# Side-chain changes in a minibinder for Ras GTPase-activating protein 1

Target, a domain of human Ras GTPase-activating protein 1: GSSGSSGRRVRAILPYTKVPDTDEISFLKGDMFIVHNELEDGWMWVTNLRTDEQGLIVEDLVEEVSGPSSG

Starting design, a 90-residue helical minibinder: SMSPRELRRILEEIAILFSFALMVKRKGPDSPRVDYLIMAAAAAHEGELSEEEIRRLLRELREFREENPEYYEEYERELERRMRRRRERQ

Co-folded model of the target and the binder:
């Protein structure tokens, strides 16, 4: 059986500084993320691959990573 | 010149208002003003703005909030949900 599917990957197109007292994470332009869950209002639970920080980012600041890899 | 503490406080408020502008970008009509505010806030985060430009940006963002009270009420509800989820995880 197939298992171990990974979340999709996105890349930051703008930097972001988290709002204090939230589960958001801060990031730099160009940071790469693995998306674990999509939540309401365009927010996603991700892991930043550079820093290993896990938390919320908004979809408006990222783009899908395109390429030949589909899995 | 700004102290590091004052600059941090100003940038934290800009982060909140930047987050608000992003919500307006998603939910409202296309607007060159919103696009400008988003790009200026990103420039501030990258250290590309002078102290005077950062103070001006803060004034512009506050004015934008004041002009859009219904959107800001919605933003506050969204933010409260995110803050509530953090507290529930503790």
């Amino acid at each position: 059986g197939s298992s171990g599917s990974s979340g999709r990957r996105v890349r930051a197109i703008l930097p972001y500084t988290k709002v204090p007292d939230t589960d958001e994470i801060s990031f730099l332009k160009g940071d790469m993320f693995i998306v674990h869950n999509e939540l309401e209002d365009g927010w996603m639970w991700v892991t930043n691959l550079r820093t290993d920080e896990q938390g919320l980012i908004v979809e408006d600041l990222v783009e899908e990573v395109s390429g030949p890899s589909s899995g | 010149s700004m102290s590091p503490r004052e600059l941090r406080r100003i940038l934290e408020e800009i982060a909140i208002l930047f987050s608000f502008a992003l919500m307006v970008k998603r939910k409202g009509p296309d607007s060159p003003r919103v696009d400008y505010l988003i790009m200026a806030a990103a420039a501030a985060h990258e250290g590309e703005l002078s102290e005077e430009e950062i103070r001006r940006l803060l004034r512009e963002l506050r004015e934008f909030r004041e002009e859009n009270p219904e959107y800001y009420e919605e933003y506050e509800r969204e933010l409260e949900r995110r803050m509530r989820r953090r507290r529930e995880r503790q």

The site consisted mostly of target loops: Leu14 to Glu24, and the acidic turns around Asp41 and Asp60. Target Trp43 and Val58 contributed from neighbouring strands. The binder faced this surface with helices 1, 2 and 4. All structures and outcomes here are computed predictions, and none was checked in the laboratory.

Each variant was made from, and compared with, the best design so far, called the reference. Changes are always to binder residues.

## The acidic turns at target Asp41 and Asp60

Glu78→Arg, in helix 4, scored below the starting design and was dropped. The glutamate had lain against target Asp41, placing two negative charges together, and the arginine formed a salt bridge there instead. This looked chemically favourable, so the contacts did not explain the loss.

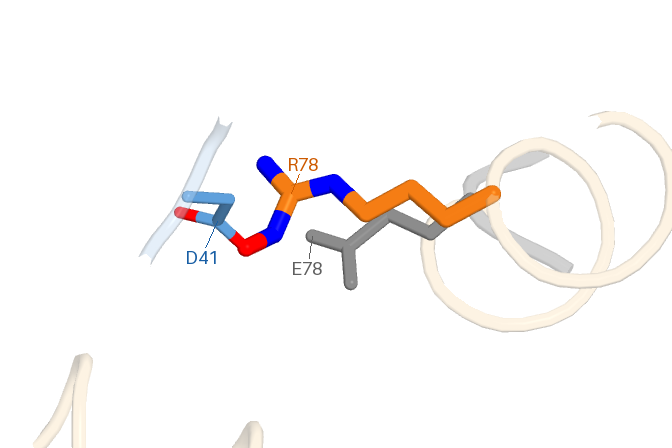
Glu78→Arg beside target Asp41, with the old side chain in gray, the new one in orange and target residues in blue. Each close-up shows one of several predicted models, with close polar atoms joined by dashes; only those that persist from model to model count as bonds in the text.

Arg26→Trp, in helix 1, gave a large predicted loss and was discarded. The arginine had formed a salt bridge with target Asp60, hydrogen-bonded to the Asp41 backbone and touched Val58. With tryptophan, the binder could not be placed reliably. The large, mostly nonpolar ring probably suited this polar site poorly.

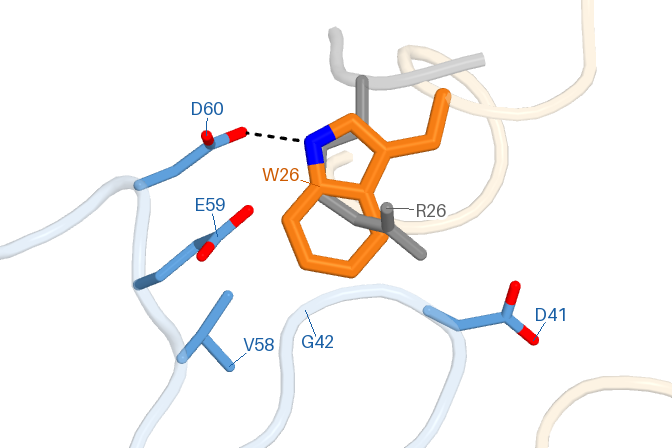
Arg26→Trp with target Asp41, Gly42, Val58, Glu59 and Asp60.

## Helices 1 and 2 along target Leu14 to Thr17

Ala15→Ile, in helix 1, produced a predicted gain and became the reference. Both side chains rested on target Thr17. The larger, branched isoleucine presumably covered more of the threonine's nonpolar surface.

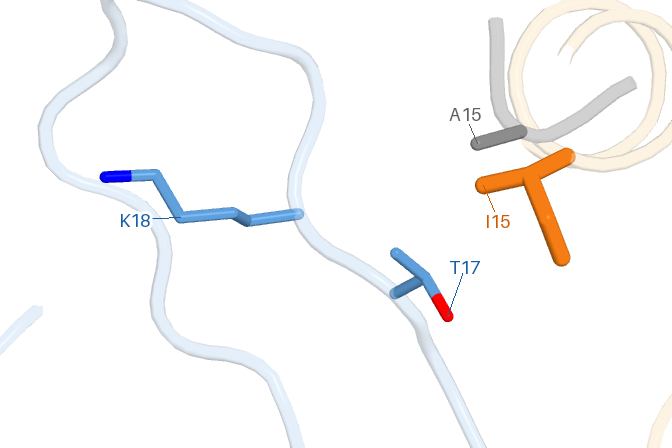
Ala15→Ile near target Thr17 and Lys18.

Leu22→Asp + Lys27→Arg + Met39→Ala scored far below the reference and was not kept. No dependable model of the complex emerged. In helix 1, Leu22 had packed against target Tyr16 and Leu61, and Lys27 had paired with target Asp41. In helix 2, Met39 had covered target Leu14. Putting a charge against a hydrophobic patch was a plausible cause, as was shortening the methionine, but the effects could not be separated.

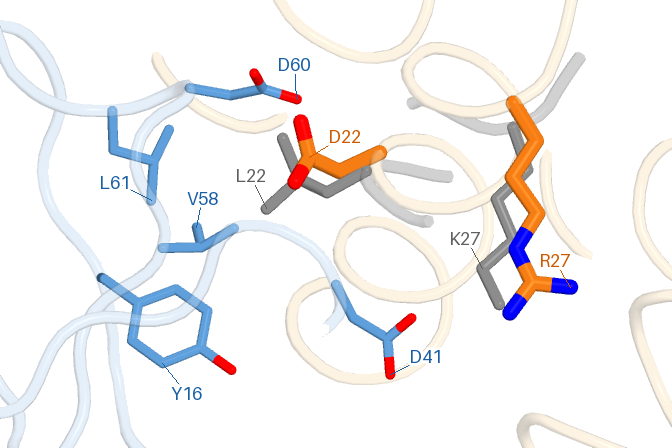
Leu22→Asp and Lys27→Arg, laid onto the earlier design's pose, with target Tyr16, Asp41, Val58, Asp60 and Leu61.

Ile15→Met was inferior by the score, so isoleucine stayed. Methionine still touched target Thr17, while binder Arg82 lost a contact with target Thr22. Since isoleucine outscored both alanine and methionine, the position appeared to prefer compact, branched bulk to a small or flexible side chain.

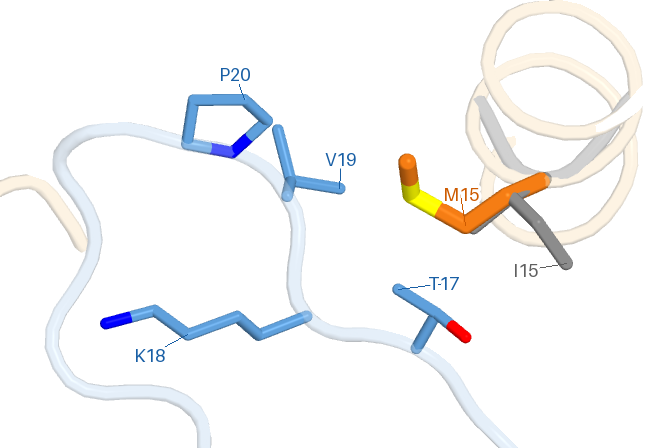
Ile15→Met alongside target Thr17, Lys18, Val19 and Pro20.

Phe18→Met + Lys27→Met + Arg87→Lys brought a large predicted loss and was set aside. Position 18, in helix 1, kept its contact with target Leu61 but lost Tyr16. The uncharged Met27 gave up the salt bridge to target Asp41, and binder Glu74 now sat near that same negative charge. Position 87 made no lasting contact in either form. Poorer charge pairing may have contributed, although no change was isolated.

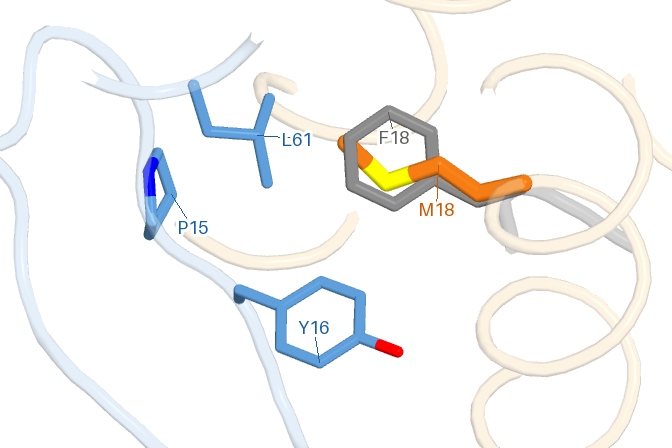
Phe18→Met with target Pro15, Tyr16 and Leu61.

Ile38→Leu + Ala42→Phe + Glu46→Phe, all in helix 2, was far inferior by the score and was rejected. Ile38 had only grazed target Leu14, whereas Ala42 had packed against it and Glu46 against target Pro15. The variant had no trustworthy placement. Two added aromatic rings may have crowded a helix that already lay close to the loop.

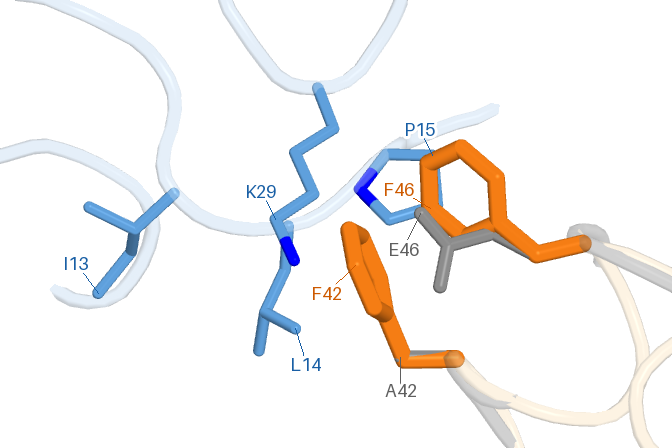
Ala42→Phe and Glu46→Phe, laid onto the earlier design's pose, with target Ile13, Leu14, Pro15 and Lys29.

## The loop backbones and target Asp21 to Asp23

Ala44→Glu + His45→Gln + Arg86→Phe scored above the reference and replaced it. In helix 2, His45 had simply rested on target Pro15. Gln45 kept that contact, packed on target Tyr16, and hydrogen-bonded to the Tyr16 and Thr17 backbone and to the Thr17 side chain. An amide can both donate and accept hydrogen bonds, which suits an exposed loop backbone.

In helix 4, Phe86 lay across target Asp21, Thr22 and Asp23, where the arginine had held no stable contact. Binder Arg89 gained a salt bridge to target Asp23, while binder Arg82 lost some packing. Position 44 stayed off the interface. Gln45 and Phe86 were both plausible sources of the gain, but neither was tested alone.

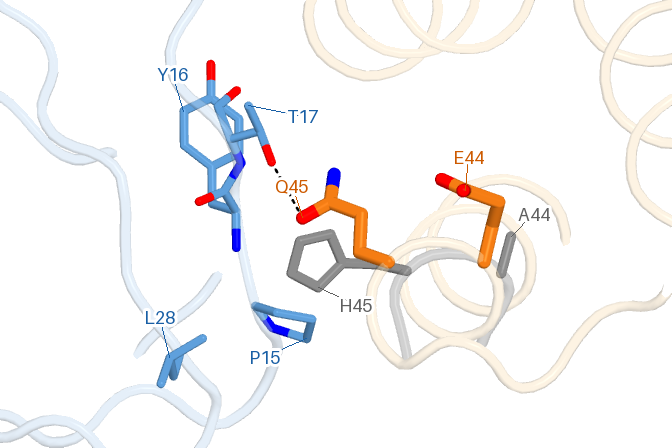
His45→Gln and Ala44→Glu with target Pro15, Tyr16, Thr17 and Leu28.

Arg26→Met + Gln45→Met + Glu78→Phe fell far below the new reference and went no further. Met26 retained target Val58 but lost Asp60 and the hydrogen bond to the Asp41 backbone. Met45 packed along target Pro15 to Thr17 without any of the glutamine's hydrogen bonds. Phe78 removed the like-charge pairing and reached target Trp43, while binder Phe86 lost target Asp21 and Thr22. The added nonpolar packing apparently did not compensate for the lost interactions.

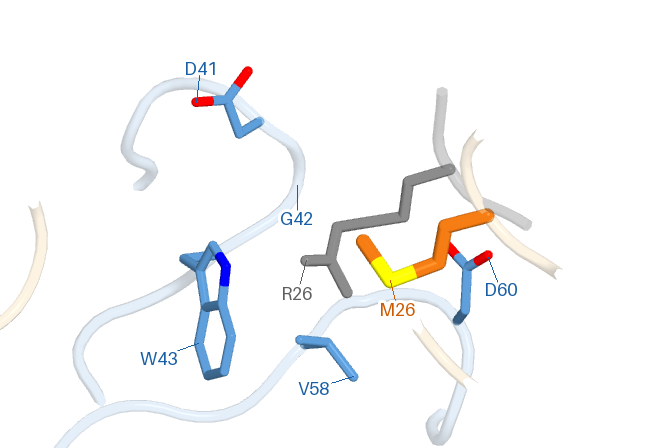
Arg26→Met with target Asp41, Gly42, Trp43, Val58 and Asp60.

Phe18→Met + Arg26→His + Asp35→Asn was superior by the score, and all three changes were carried forward. His26 gave up the arginine's contact with target Val58 and its bond to the Asp41 backbone. Instead it packed against target Asp41, Gly42, Glu59 and Asp60, hydrogen-bonding to the Gly42 backbone and to Asp60. A small polar ring seemed well suited to bridging these two turns.

Binder Lys25 also came to touch target Asp60. Position 18 kept its contact with target Tyr16, and position 35 remained off the interface. His26 was the likeliest contributor, though it was not isolated. Met18 had now appeared in both a loss and a gain, leaving its own effect uncertain.

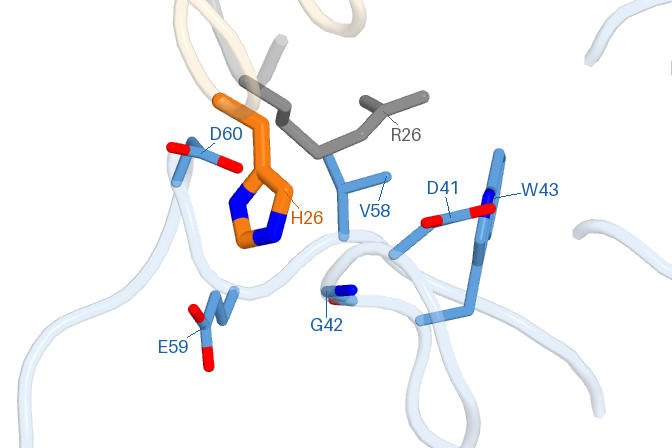
Arg26→His with target Asp41, Gly42, Trp43, Val58, Glu59 and Asp60.

With Glu46→Thr + Leu79→Met + Phe86→His, the predicted loss was large and the reference stood. Thr46 still touched target Pro15. In helix 4, Met79 added target Thr22 to its Val19 contact, and His86 kept the phenylalanine's partners while hydrogen-bonding to the Thr22 backbone. These local contacts did not account for the result. Elsewhere, binder Lys25 gained a salt bridge to target Asp60, but binder His26 lost target Gly42 and binder Leu22 lost target Leu61, suggesting a less favourable seating of helix 1.

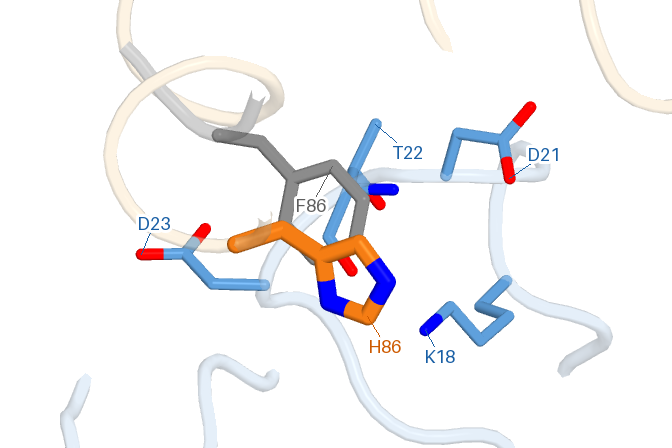
Phe86→His with target Lys18, Asp21, Thr22 and Asp23.

## The face of helix 1 and its flanking contacts

Ser19→Trp, in helix 1, scored far below the reference and was abandoned. The serine had lightly touched target Tyr16, Val19 and Glu24, and with tryptophan the binder's position became uncertain. The space among those residues was probably too small for an indole ring.

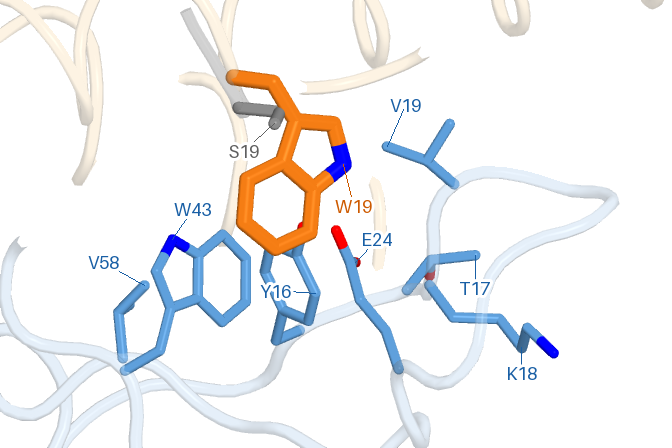
Ser19→Trp, laid onto the earlier design's pose, with target Tyr16, Thr17, Lys18, Val19, Glu24, Trp43 and Val58.

Leu22→Tyr + Gln45→Leu + Arg82→Gln also gave a large predicted loss and was not retained. No convincing complex was modelled. Leu22 had fitted against target Tyr16, Val58 and Leu61, where tyrosine may have been too large. A leucine side chain could not make the hydrogen bonds of Gln45, and glutamine lacked the charge with which Arg82 had paired with target Glu24. Any of the three could have been responsible.

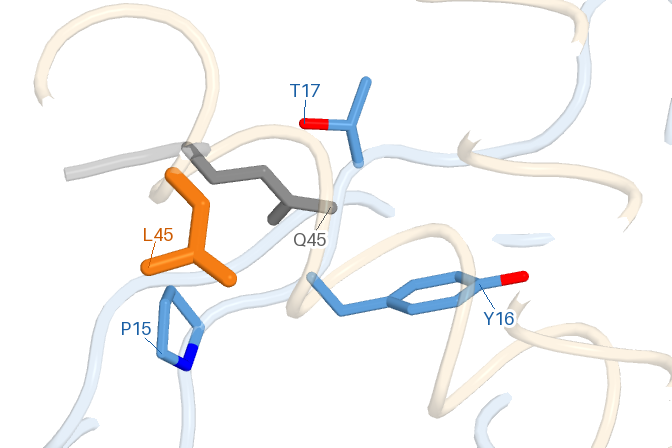
Gln45→Leu, laid onto the earlier design's pose, with target Pro15, Tyr16 and Thr17.

Lys25→Arg + Glu46→Asp + Tyr75→His proved far inferior by the score and was dropped. Arg25 turned a packing contact with target Asp60 into a salt bridge, and binder Arg81 gained another with target Asp41. Asp46 stayed on target Pro15, while position 75, in helix 4, lost its faint contact with target Val19. However, binder Met18 left target Tyr16, and binder His26 again lost target Gly42. The new salt bridges may have come at the expense of a close fit.

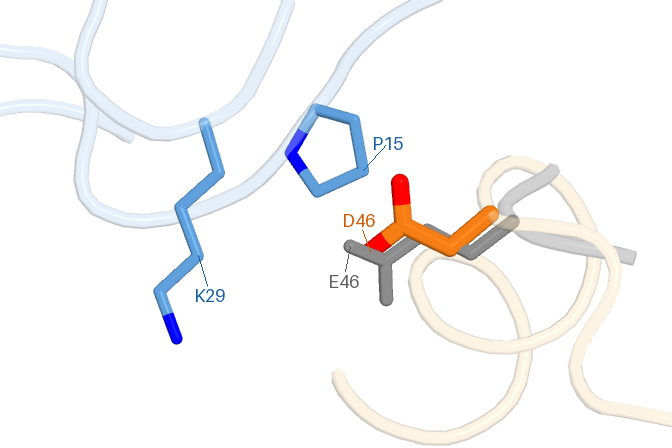
Glu46→Asp near target Pro15 and Lys29.

Lys27→Val + Gln45→His + Phe86→Tyr scored far below the reference, which was again retained. The binder could not be positioned with confidence. Valine could not preserve the salt bridge to target Asp41, and histidine had earlier made none of the glutamine's hydrogen bonds. Tyrosine added a hydroxyl to the ring that had covered target Asp21 to Asp23. The first two changes offered the clearer explanations, but their shares were unresolved.

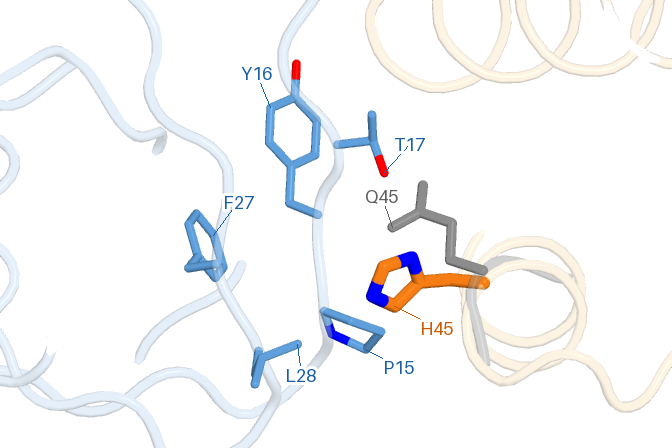
Gln45→His, laid onto the earlier design's pose, with target Pro15, Tyr16, Thr17, Phe27 and Leu28.

Lys27→Tyr alone caused a large predicted loss and was rejected. Tyrosine still packed on target Asp41 but formed no salt bridge, and binder Ile16 lost its contact with target Val19. This suggested that the lysine's charge mattered, consistent with the losses in the Met27 and Val27 variants. The variant with Arg27 had kept the charge, but its other changes prevented a fair comparison.

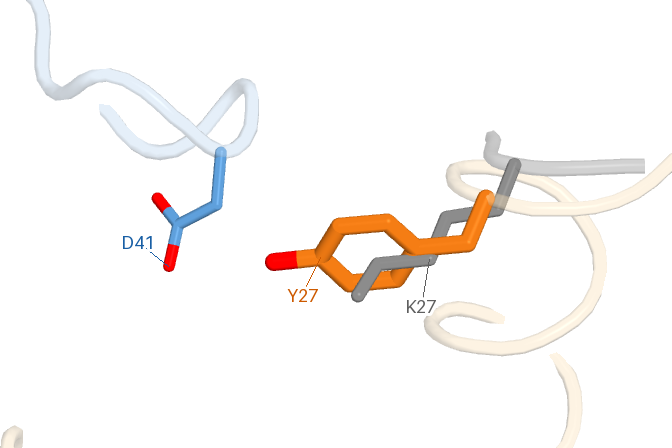
Lys27→Tyr beside target Asp41.

## The interface as a whole

The best design carried Ala15→Ile + Phe18→Met + Arg26→His + Asp35→Asn + Ala44→Glu + His45→Gln + Arg86→Phe. It scored far above the starting design, and its interface was predicted with confidence.

Final sequence: SMSPRELRRILEEIIILMSFALMVKHKGPDSPRVNYLIMAAAAEQEGELSEEEIRRLLRELREFREENPEYYEEYERELERRMRRFRERQ

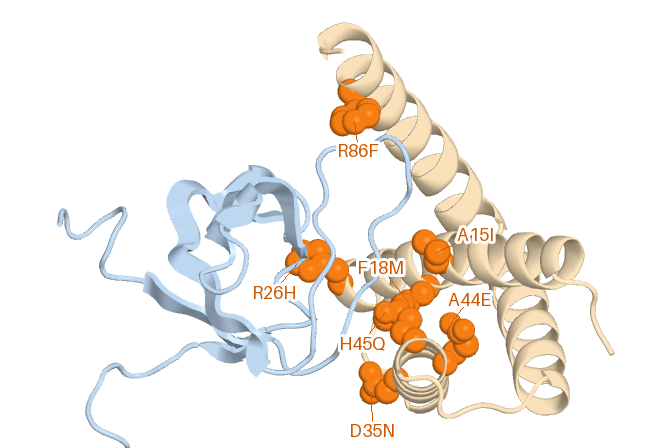
The whole final complex, with the target in pale blue, the binder in pale orange and the side chains that differ from the start as orange spheres.

The predictions favoured a nonpolar face of moderate bulk on helix 1: branched Ile15 against target Thr17 and Val19, Leu22 against target Tyr16, Val58 and Leu61, and a small residue at binder position 19. At the acidic turns, they favoured a compact hydrogen-bonding side chain at position 26 and a positive one at 27, supplied by histidine and lysine.

On helix 2, the preferred design placed the Gln45 amide against the backbone of target Tyr16 and Thr17, with small Ala42 and nonpolar Met39 over target Leu14. On helix 4, Phe86 covered target Asp21 to Asp23, while Arg82 and Arg89 paired with target Glu24 and Asp23. The evidence was firmest for binder positions 15, 19, 26 and 27, each of which was changed alone.

The predictions argued against tryptophan at 19 or 26 and against removing the charge at 27. Less directly, they disfavoured nonpolar residues at 45, a charge or large ring at 22, and aromatic bulk at 42 and 46. Although the target surface is acidic, an extra salt bridge did not by itself ensure a predicted gain, and close fit with hydrogen bonds to the loop backbones appeared to be the better guide.